How does a binder grip a surface where greasy side chains lie among charged groups and exposed backbone? That is the problem at this site on the bacterial sulfur reduction protein DsrE, and the binder here is a nanobody. Every structure and outcome below is a computed prediction, and none comes from an experiment.

Target sequence: MHFVISATYGPTDPTRAMLPFIFAATALQDGDKVTLMLFADSVFTAVDGVAGKLVPVGPPNKYEDVVAHANATVLVCKPCLEARGLNGGALDRRVRLGGMNDFHAAAKEADAKVINF

Starting nanobody: QVQLQESGGGLVQAGGSLRLSCAKSGRTDGIKRMGWFRQAPGKEREFVAAIVLLLGITNYADSVKGRFTILRDKGMNTAYLQMNSLEPEDTAVYYCAASLTFLVAEKYWTFWGQGTQVTVSS

Backbone model:
Amino acid sequence: MHFVISATYGPTDPTRAMLPFIFAATALQDGDKVTLMLFADSVFTAVDGVAGKLVPVGPPNKYEDVVAHANATVLVCKPCLEARGLNGGALDRRVRLGGMNDFHAAAKEADAKVINF
Amino acid sequence: QVQLQESGGGLVQAGGSLRLSCAKSGRTDGIKRMGWFRQAPGKEREFVAAIVLLLGITNYADSVKGRFTILRDKGMNTAYLQMNSLEPEDTAVYYCAASLTFLVAEKYWTFWGQGTQVTVSS
Repeated sequence: MHFVISATYGPTDPTRAMLPFIFAATALQDGDKVTLMLFADSVFTAVDGVAGKLVPVGPPNKYEDVVAHANATVLVCKPCLEARGLNGGALDRRVRLGGMNDFHAAAKEADAKVINF
Repeated sequence: QVQLQESGGGLVQAGGSLRLSCAKSGRTDGIKRMGWFRQAPGKEREFVAAIVLLLGITNYADSVKGRFTILRDKGMNTAYLQMNSLEPEDTAVYYCAASLTFLVAEKYWTFWGQGTQVTVSS
């Protein structure tokens, strides 16, 4: 199965910021493929050094389990990042820049299931 | 209402350093960023530096990278601008600003200080 996931909540709401990563980690453990797109404030979660400081209420922080996984593609919205004063140089090296076109293309794949956080 | 109080401006020789301070007070819940803008005579106001208060993430104008550092205190009530290796082109009125958003374009900065003059002589 291919899960195509969007996220919008940033690390100043750490529980909501982590929910897409928790779902993605569960899917990856089941052998599924994941495309995770970070929009809006969620782009901050992928800034180097930020995710390790998140203390969500509930399940443990799953950021590393996702970004390190061979079956996960983590995309960061480039215009969202730039509107917040950053560029790709600020990001974790394991994520990629992307945009709505990339999310739309993944969401159109025949085996895709789309989930929005 | 949010109040921003600036201090630390003045006259300095080229190559020197200054540290600006900006304290916020009043109803400051919801402020996500503090930052600094500057305006030289006859020029548009330009962005200098910003910090995301809760996360410590910073961003800088290209013209000041490596020379200026934005910092905040532990209580997140004061932002500082440490200005090193000052050049005559840094001469301007420096404004502290605060934002209820994470966005950096000037229109998203809701609260502004009165400005403090920084003059860099050759």

Numbering runs sequentially along each chain, without an antibody scheme. The target's helices supply Asp41, Phe44, Ala83 and Arg84, and its loops supply Pro11, Thr12, Val47, Val50, Gly85 and Leu86. The nanobody meets them with Arg33 of CDR1, with Val52, Leu54, Leu55, Ile57 and Asn59 of CDR2, and with Phe102, Leu103 and Val104 of CDR3. Each round makes swaps in the current lead, the best design so far, and is judged against it.

## Round 1: positions 54 and 59

Glutamate in place of Leu54, with valine in place of Asn59, is predicted to help binding. Position 54 touches the target's Thr12 either way, while valine keeps asparagine's contact with target Gly85 and adds Leu86. That nonpolar pairing may explain the gain, though the swaps are not separated. Both carry forward.

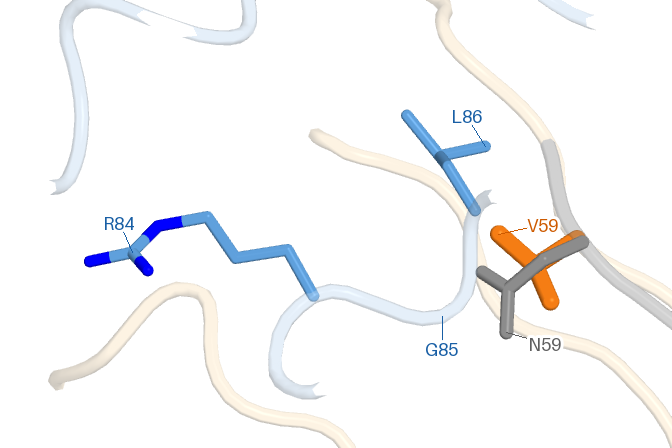
Valine (new, orange) in place of Asn59 (old, gray), with target Arg84, Gly85 and Leu86 in blue. Only one of the repeated predictions is pictured each time, with dashes for its possible hydrogen bonds; the discussion ignores those that don't recur across predictions.

## Round 2: position 59

With isoleucine in place of Val59, predicted affinity stands below that of the current lead. Both side chains rest on target Gly85 and Leu86, so the contacts do not explain the loss. Perhaps the extra carbon fits poorly. Valine stays.

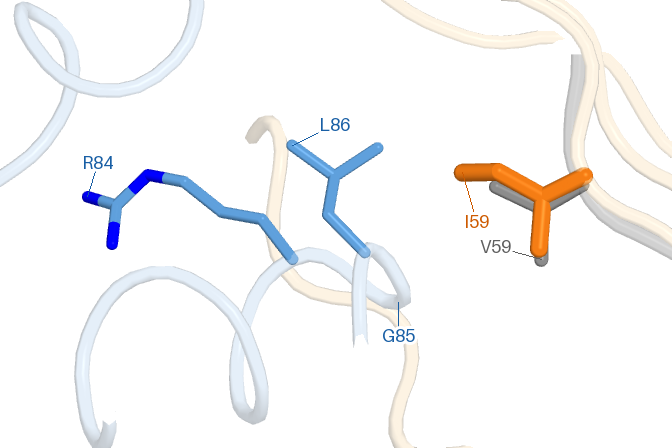
Isoleucine in place of Val59, beside target Arg84, Gly85 and Leu86.

## Round 3: positions 54 and 55

For the variant with glutamine in place of Glu54 and tryptophan in place of Leu55, the modelled interface binds far worse. Glutamine only grazes target Thr12. Tryptophan keeps leucine's contacts with target Pro11 and Thr12 but loses Phe44, possibly because it is too bulky to settle there. Neither swap is kept.

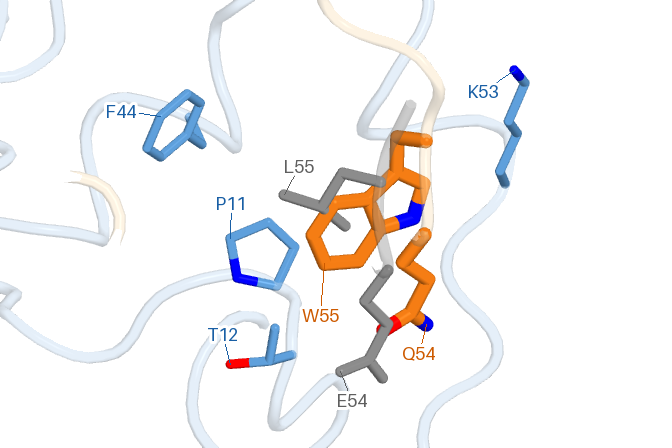
Tryptophan in place of Leu55 and glutamine in place of Glu54, near target Pro11, Thr12 and Phe44.

## Round 4: position 103

With tyrosine in place of Leu103, affinity is expected to increase. Old and new side chains both lie against target Ala83 and Arg84, so no new partner accounts for the gain. A flat ring with a polar tip may suit the neighborhood of an arginine better. Tyr103 joins the current lead.

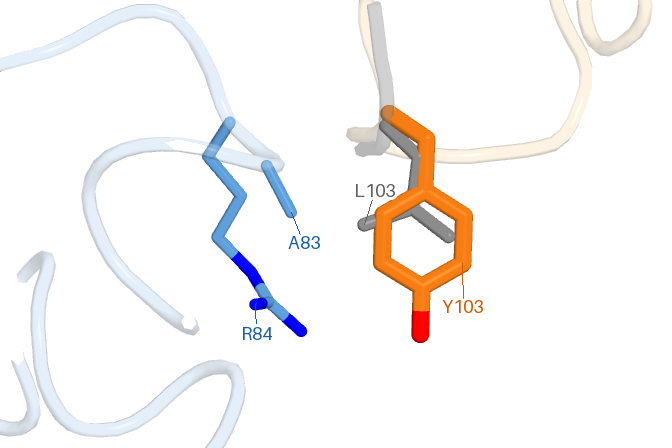
Tyrosine in place of Leu103, beside target Ala83 and Arg84.

## Round 5: position 55

Isoleucine in place of Leu55 hurts predicted binding. It still touches target Pro11 and Phe44 but gives up Thr12, which the nanobody's Phe102 now contacts. Since the two side chains are similarly greasy isomers, the likely cause is shape: isoleucine branches closer to the backbone. Leucine stays.

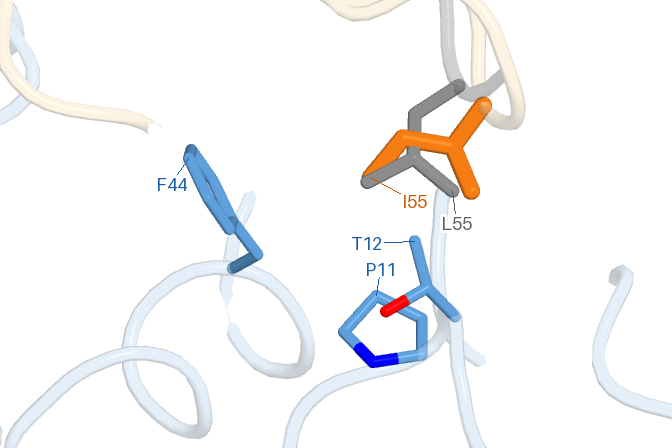
Isoleucine in place of Leu55, with target Pro11, Thr12 and Phe44.

## Round 6: positions 33 and 55

With aspartate in place of Arg33 and arginine in place of Leu55, computed affinity falls far below that of the current lead, which is retained. No reliable bound arrangement emerges. Previously, Arg33 hydrogen-bonds to the backbone of target Arg84, and Leu55 covers target Pro11, Thr12 and Phe44. Removing a hydrogen-bond donor and pushing charge onto a largely nonpolar patch could each do harm.

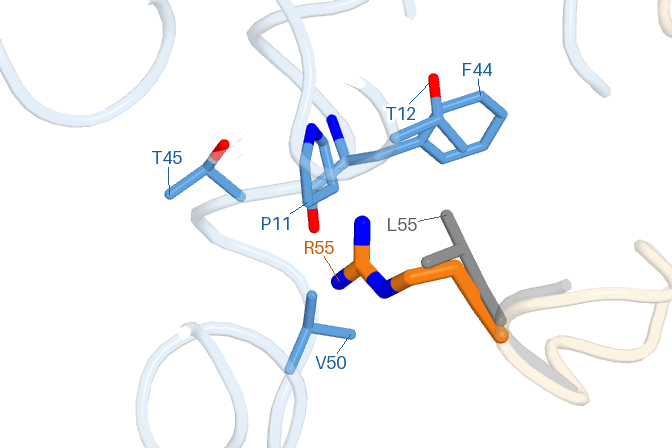
Arginine in place of Leu55, laid onto the earlier design's pose near target Pro11, Thr12 and Phe44.

## Round 7: positions 59 and 104

The variant with alanine in place of Val59 and leucine in place of Val104 is predicted to bind worse. Alanine touches target Gly85 but falls short of Leu86. Leucine keeps the backbone hydrogen bond to target Ala83 and the contact with Gly85, but loses Arg84. Either swap could be responsible, and both are dropped.

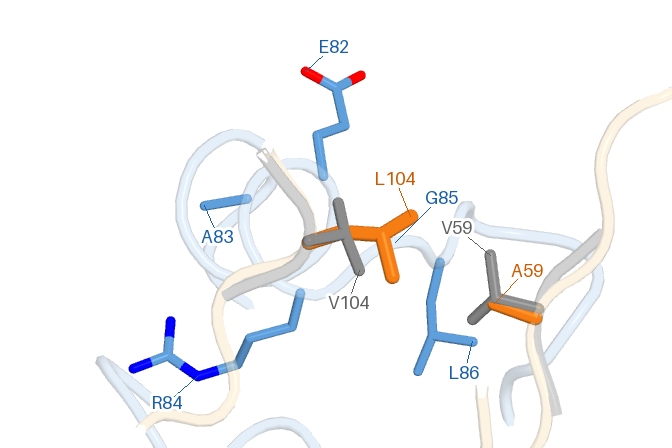
Leucine in place of Val104 and alanine in place of Val59, along target Glu82 to Leu86.

## Round 8: positions 55 and 102

With proline in place of Leu55 and valine in place of Phe102, affinity is expected to decrease sharply. Proline keeps target Pro11 but trades Thr12 and Phe44 for Val50, while valine keeps target Phe44 and Arg84 but loses Asp41. Elsewhere, the nanobody's Arg33 loses its hydrogen bond, Val59 leaves target Leu86, and Tyr103 leaves target Arg84. Such scattered losses suggest that the whole binder shifts. The current lead stands.

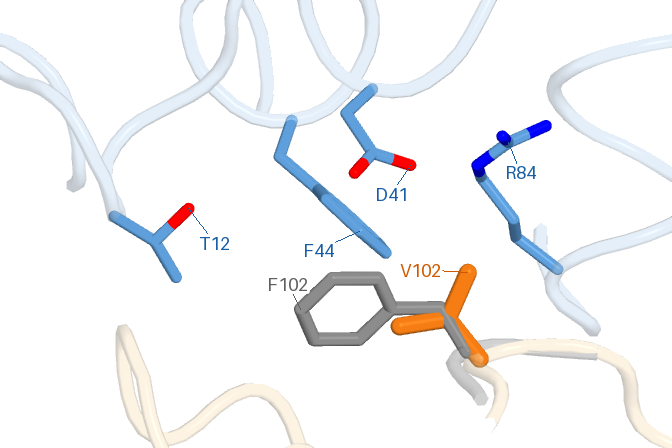
Valine in place of Phe102, with target Thr12, Asp41, Phe44 and Arg84.

## Round 9: positions 55 and 58

Tyrosine in place of Leu55, with valine in place of Thr58, greatly hurts predicted binding. Tyrosine hydrogen-bonds to the backbone of target Pro11 and touches Pro11, Thr12 and the target's own Leu54, but abandons Phe44. Position 58 only brushes target Leu86 in either form. The new hydrogen bond apparently cannot repay what is lost, and neither swap is kept.

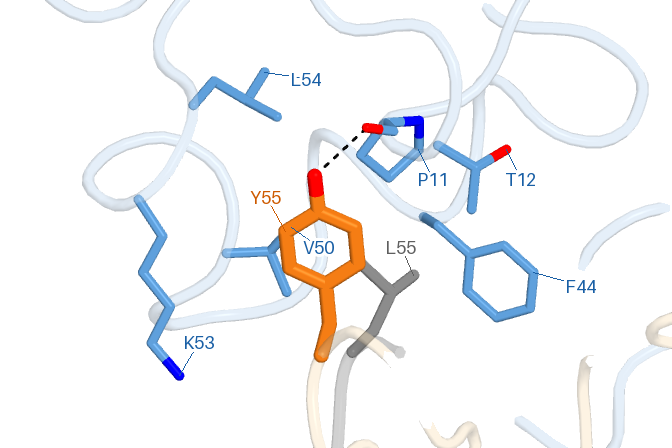
Tyrosine in place of Leu55, near target Pro11, Thr12, Phe44 and Leu54.

## Round 10: positions 55 and 102

With lysine in place of Leu55 and arginine in place of Phe102, predicted affinity stands far below that of the current lead. The nanobody cannot be placed with confidence, so its new contacts are unknown. Both original residues lean on target Phe44, and burying charges there would probably cost them favorable contact with water. Both swaps are discarded.

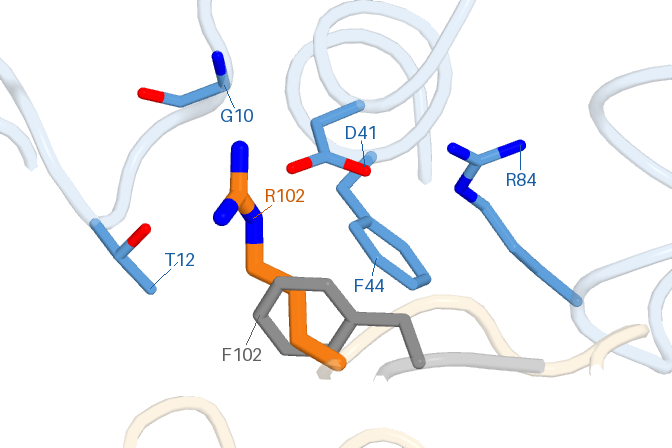
Arginine in place of Phe102, laid onto the earlier design's pose near target Asp41, Phe44 and Arg84.

## Round 11: positions 52 and 59

For the variant with glutamate in place of Val52 and isoleucine in place of Val59, modelled binding is far worse. The complex has no dependable geometry. Isoleucine is already unfavorable alone, and glutamate plausibly adds to the damage by bringing a carboxylate to where valine meets target Phe44. Both valines stay.

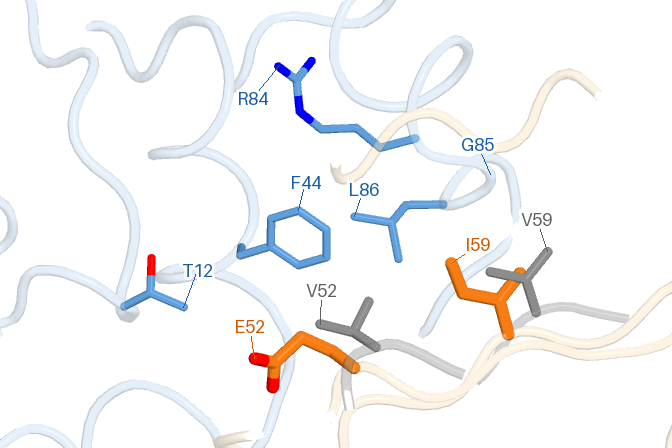
Isoleucine in place of Val59 and glutamate in place of Val52, with target Phe44, Gly85 and Leu86.

## Round 12: position 102

With tyrosine in place of Phe102, affinity is expected to stay about the same. The ring keeps its contacts with target Asp41, Phe44 and Arg84, and tyrosine adds a hydrogen bond to Thr12. That bond may merely replace one the hydroxyl would make with water. The current lead keeps phenylalanine.

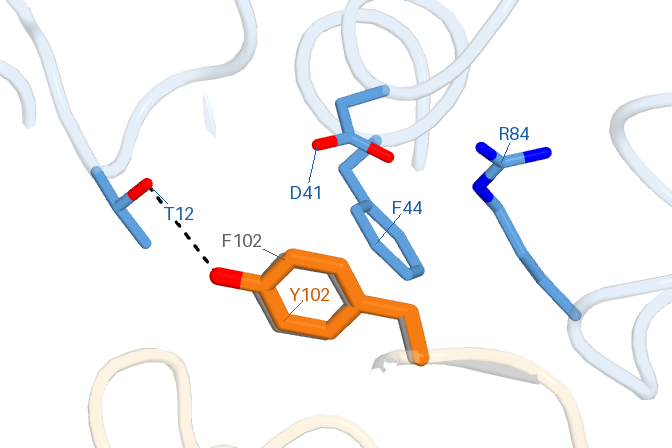
Tyrosine in place of Phe102, with target Thr12, Asp41, Phe44 and Arg84.

## Round 13: positions 55 and 57

Alanine in place of Leu55, with leucine in place of Ile57, severely hurts predicted binding. No trustworthy complex is available to inspect. In the current lead, Ile57 lies against target Phe44, Val47, Val50 and Leu86. Reshaping it while trimming nearby Leu55 probably undermines the hydrophobic center of the interface. Neither swap survives.

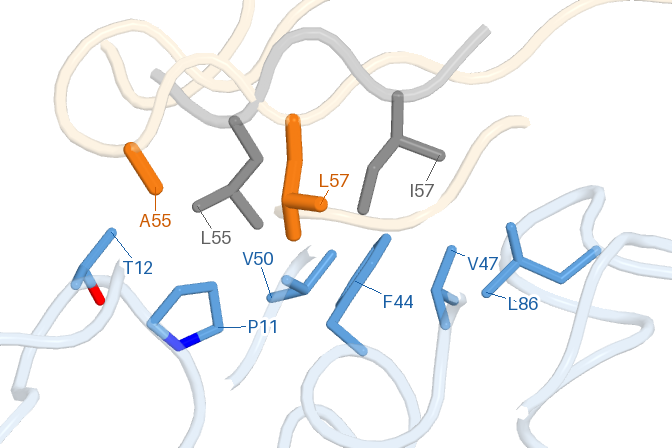
Leucine in place of Ile57 and alanine in place of Leu55, near target Pro11, Phe44, Val47 and Val50.

## Round 14: positions 54 and 57

With histidine in place of Glu54 and leucine in place of Ile57, computed affinity lies far below that of the current lead. Histidine still touches target Thr12. Leucine holds target Phe44 but loses Val47, Val50 and Leu86, and the nanobody's Val59 also loses Leu86. The contacts point toward the changed branching at 57, although histidine may contribute. Both swaps are dropped.

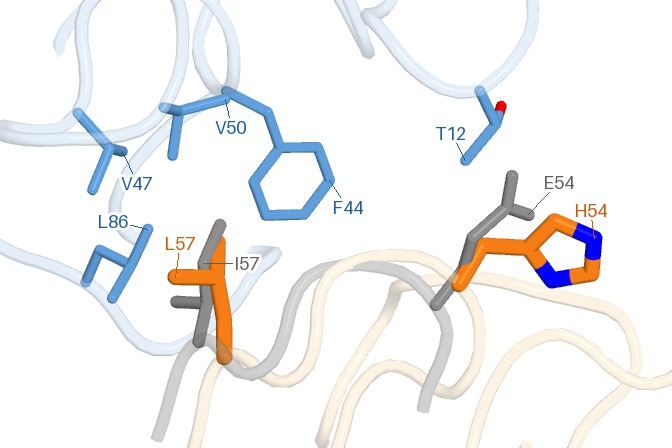
Leucine in place of Ile57 and histidine in place of Glu54, with target Thr12, Phe44, Val47, Val50 and Leu86.

## Round 15: positions 52 and 55

The variant with alanine in place of Val52 and glutamine in place of Leu55 is predicted to bind far worse. Alanine makes no lasting contact where valine reaches target Phe44. Glutamine exchanges leucine's packing for a hydrogen bond to target Thr12, which the nanobody's Glu54 no longer touches. Lost nonpolar cover on Phe44 is a likely cause, and the current lead is unchanged.

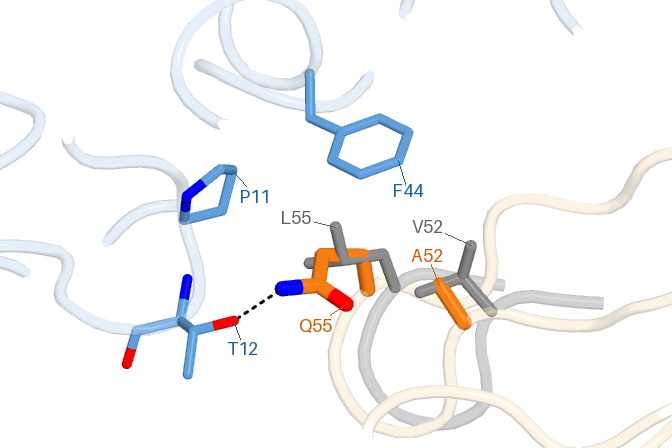
Glutamine in place of Leu55 and alanine in place of Val52, with target Pro11, Thr12 and Phe44.

## Round 16: positions 104 and 110

With glutamine in place of Val104 and valine in place of Thr110, affinity is expected to increase. Glutamine preserves the backbone hydrogen bond to target Ala83 and the contact with Gly85, while position 110, also in CDR3, has no consistent target contact before or after. Target Arg84 loses its packing with nanobody positions 103 and 104 and its hydrogen bond from Arg33, so the contacts do not explain the gain. Both swaps carry forward.

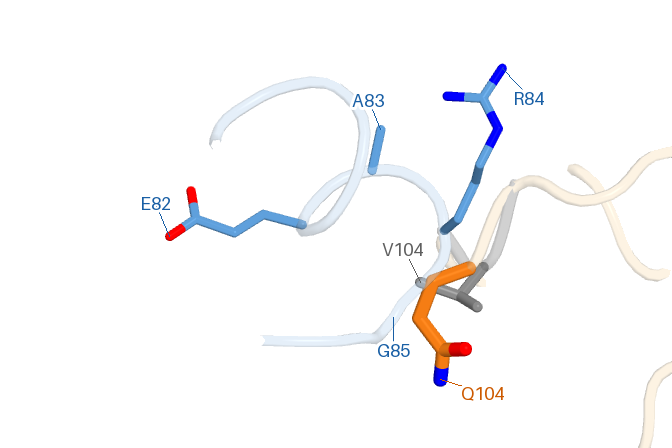
Glutamine in place of Val104, beside target Glu82, Ala83, Arg84 and Gly85.

## Round 17: positions 59 and 103

Asparagine in place of Val59, with leucine in place of Tyr103, restores two starting residues and hurts predicted binding. Asparagine hydrogen-bonds to the backbone of target Gly85, but nanobody positions 57 and 59 both lose target Leu86. Positions 103 and 104 regain target Arg84, evidently without making up the difference. The result agrees with rounds 1 and 4, and neither swap is kept.

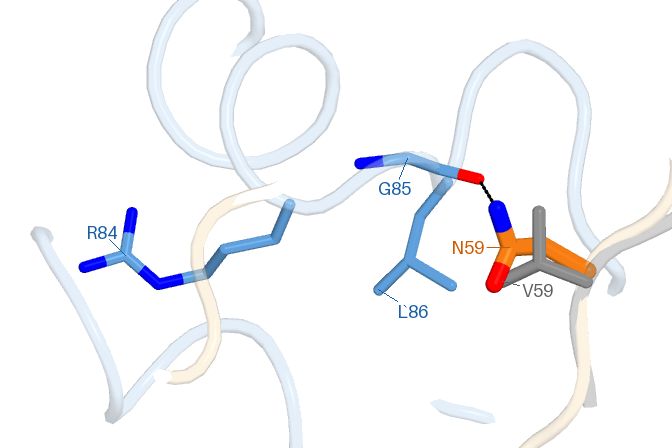
Asparagine in place of Val59, beside target Arg84, Gly85 and Leu86.

## What the predictions favor

The best design comes from round 16 and is predicted to bind far better than the start. It carries Glu54, Val59, Tyr103, Gln104 and Val110.

Final nanobody: QVQLQESGGGLVQAGGSLRLSCAKSGRTDGIKRMGWFRQAPGKEREFVAAIVLELGITVYADSVKGRFTILRDKGMNTAYLQMNSLEPEDTAVYYCAASLTFYQAEKYWVFWGQGTQVTVSS

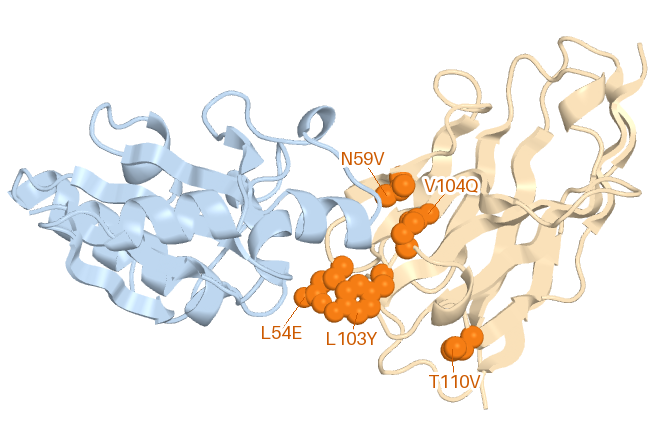
The final complex, with the target pale blue, the nanobody pale orange and side chains that differ from the start as orange spheres.

The predictions favor a closely fitted nonpolar cluster around target Phe44, built from the nanobody's Val52, Leu55, Ile57 and Phe102. Shape seems to matter along with greasiness. Leucine is the only residue seen at 55 to span target Pro11, Thr12 and Phe44, isoleucine at 57 extends to target Val47, Val50 and Leu86, and valine at 59 reaches Leu86 without extra bulk.

In CDR3, the predictions favor tyrosine at 103 and accept phenylalanine or tyrosine at 102. Position 104 holds target Ala83 through its backbone with every side chain tried. Glu54, Gln104 and Val110 arrive only in paired swaps, so their individual worth is unknown.

The changes to avoid, on these predictions, are putting charge into the cluster around Phe44, shrinking or rebranching its members, placing a large ring at 55, and giving up nonpolar packing to gain a hydrogen bond.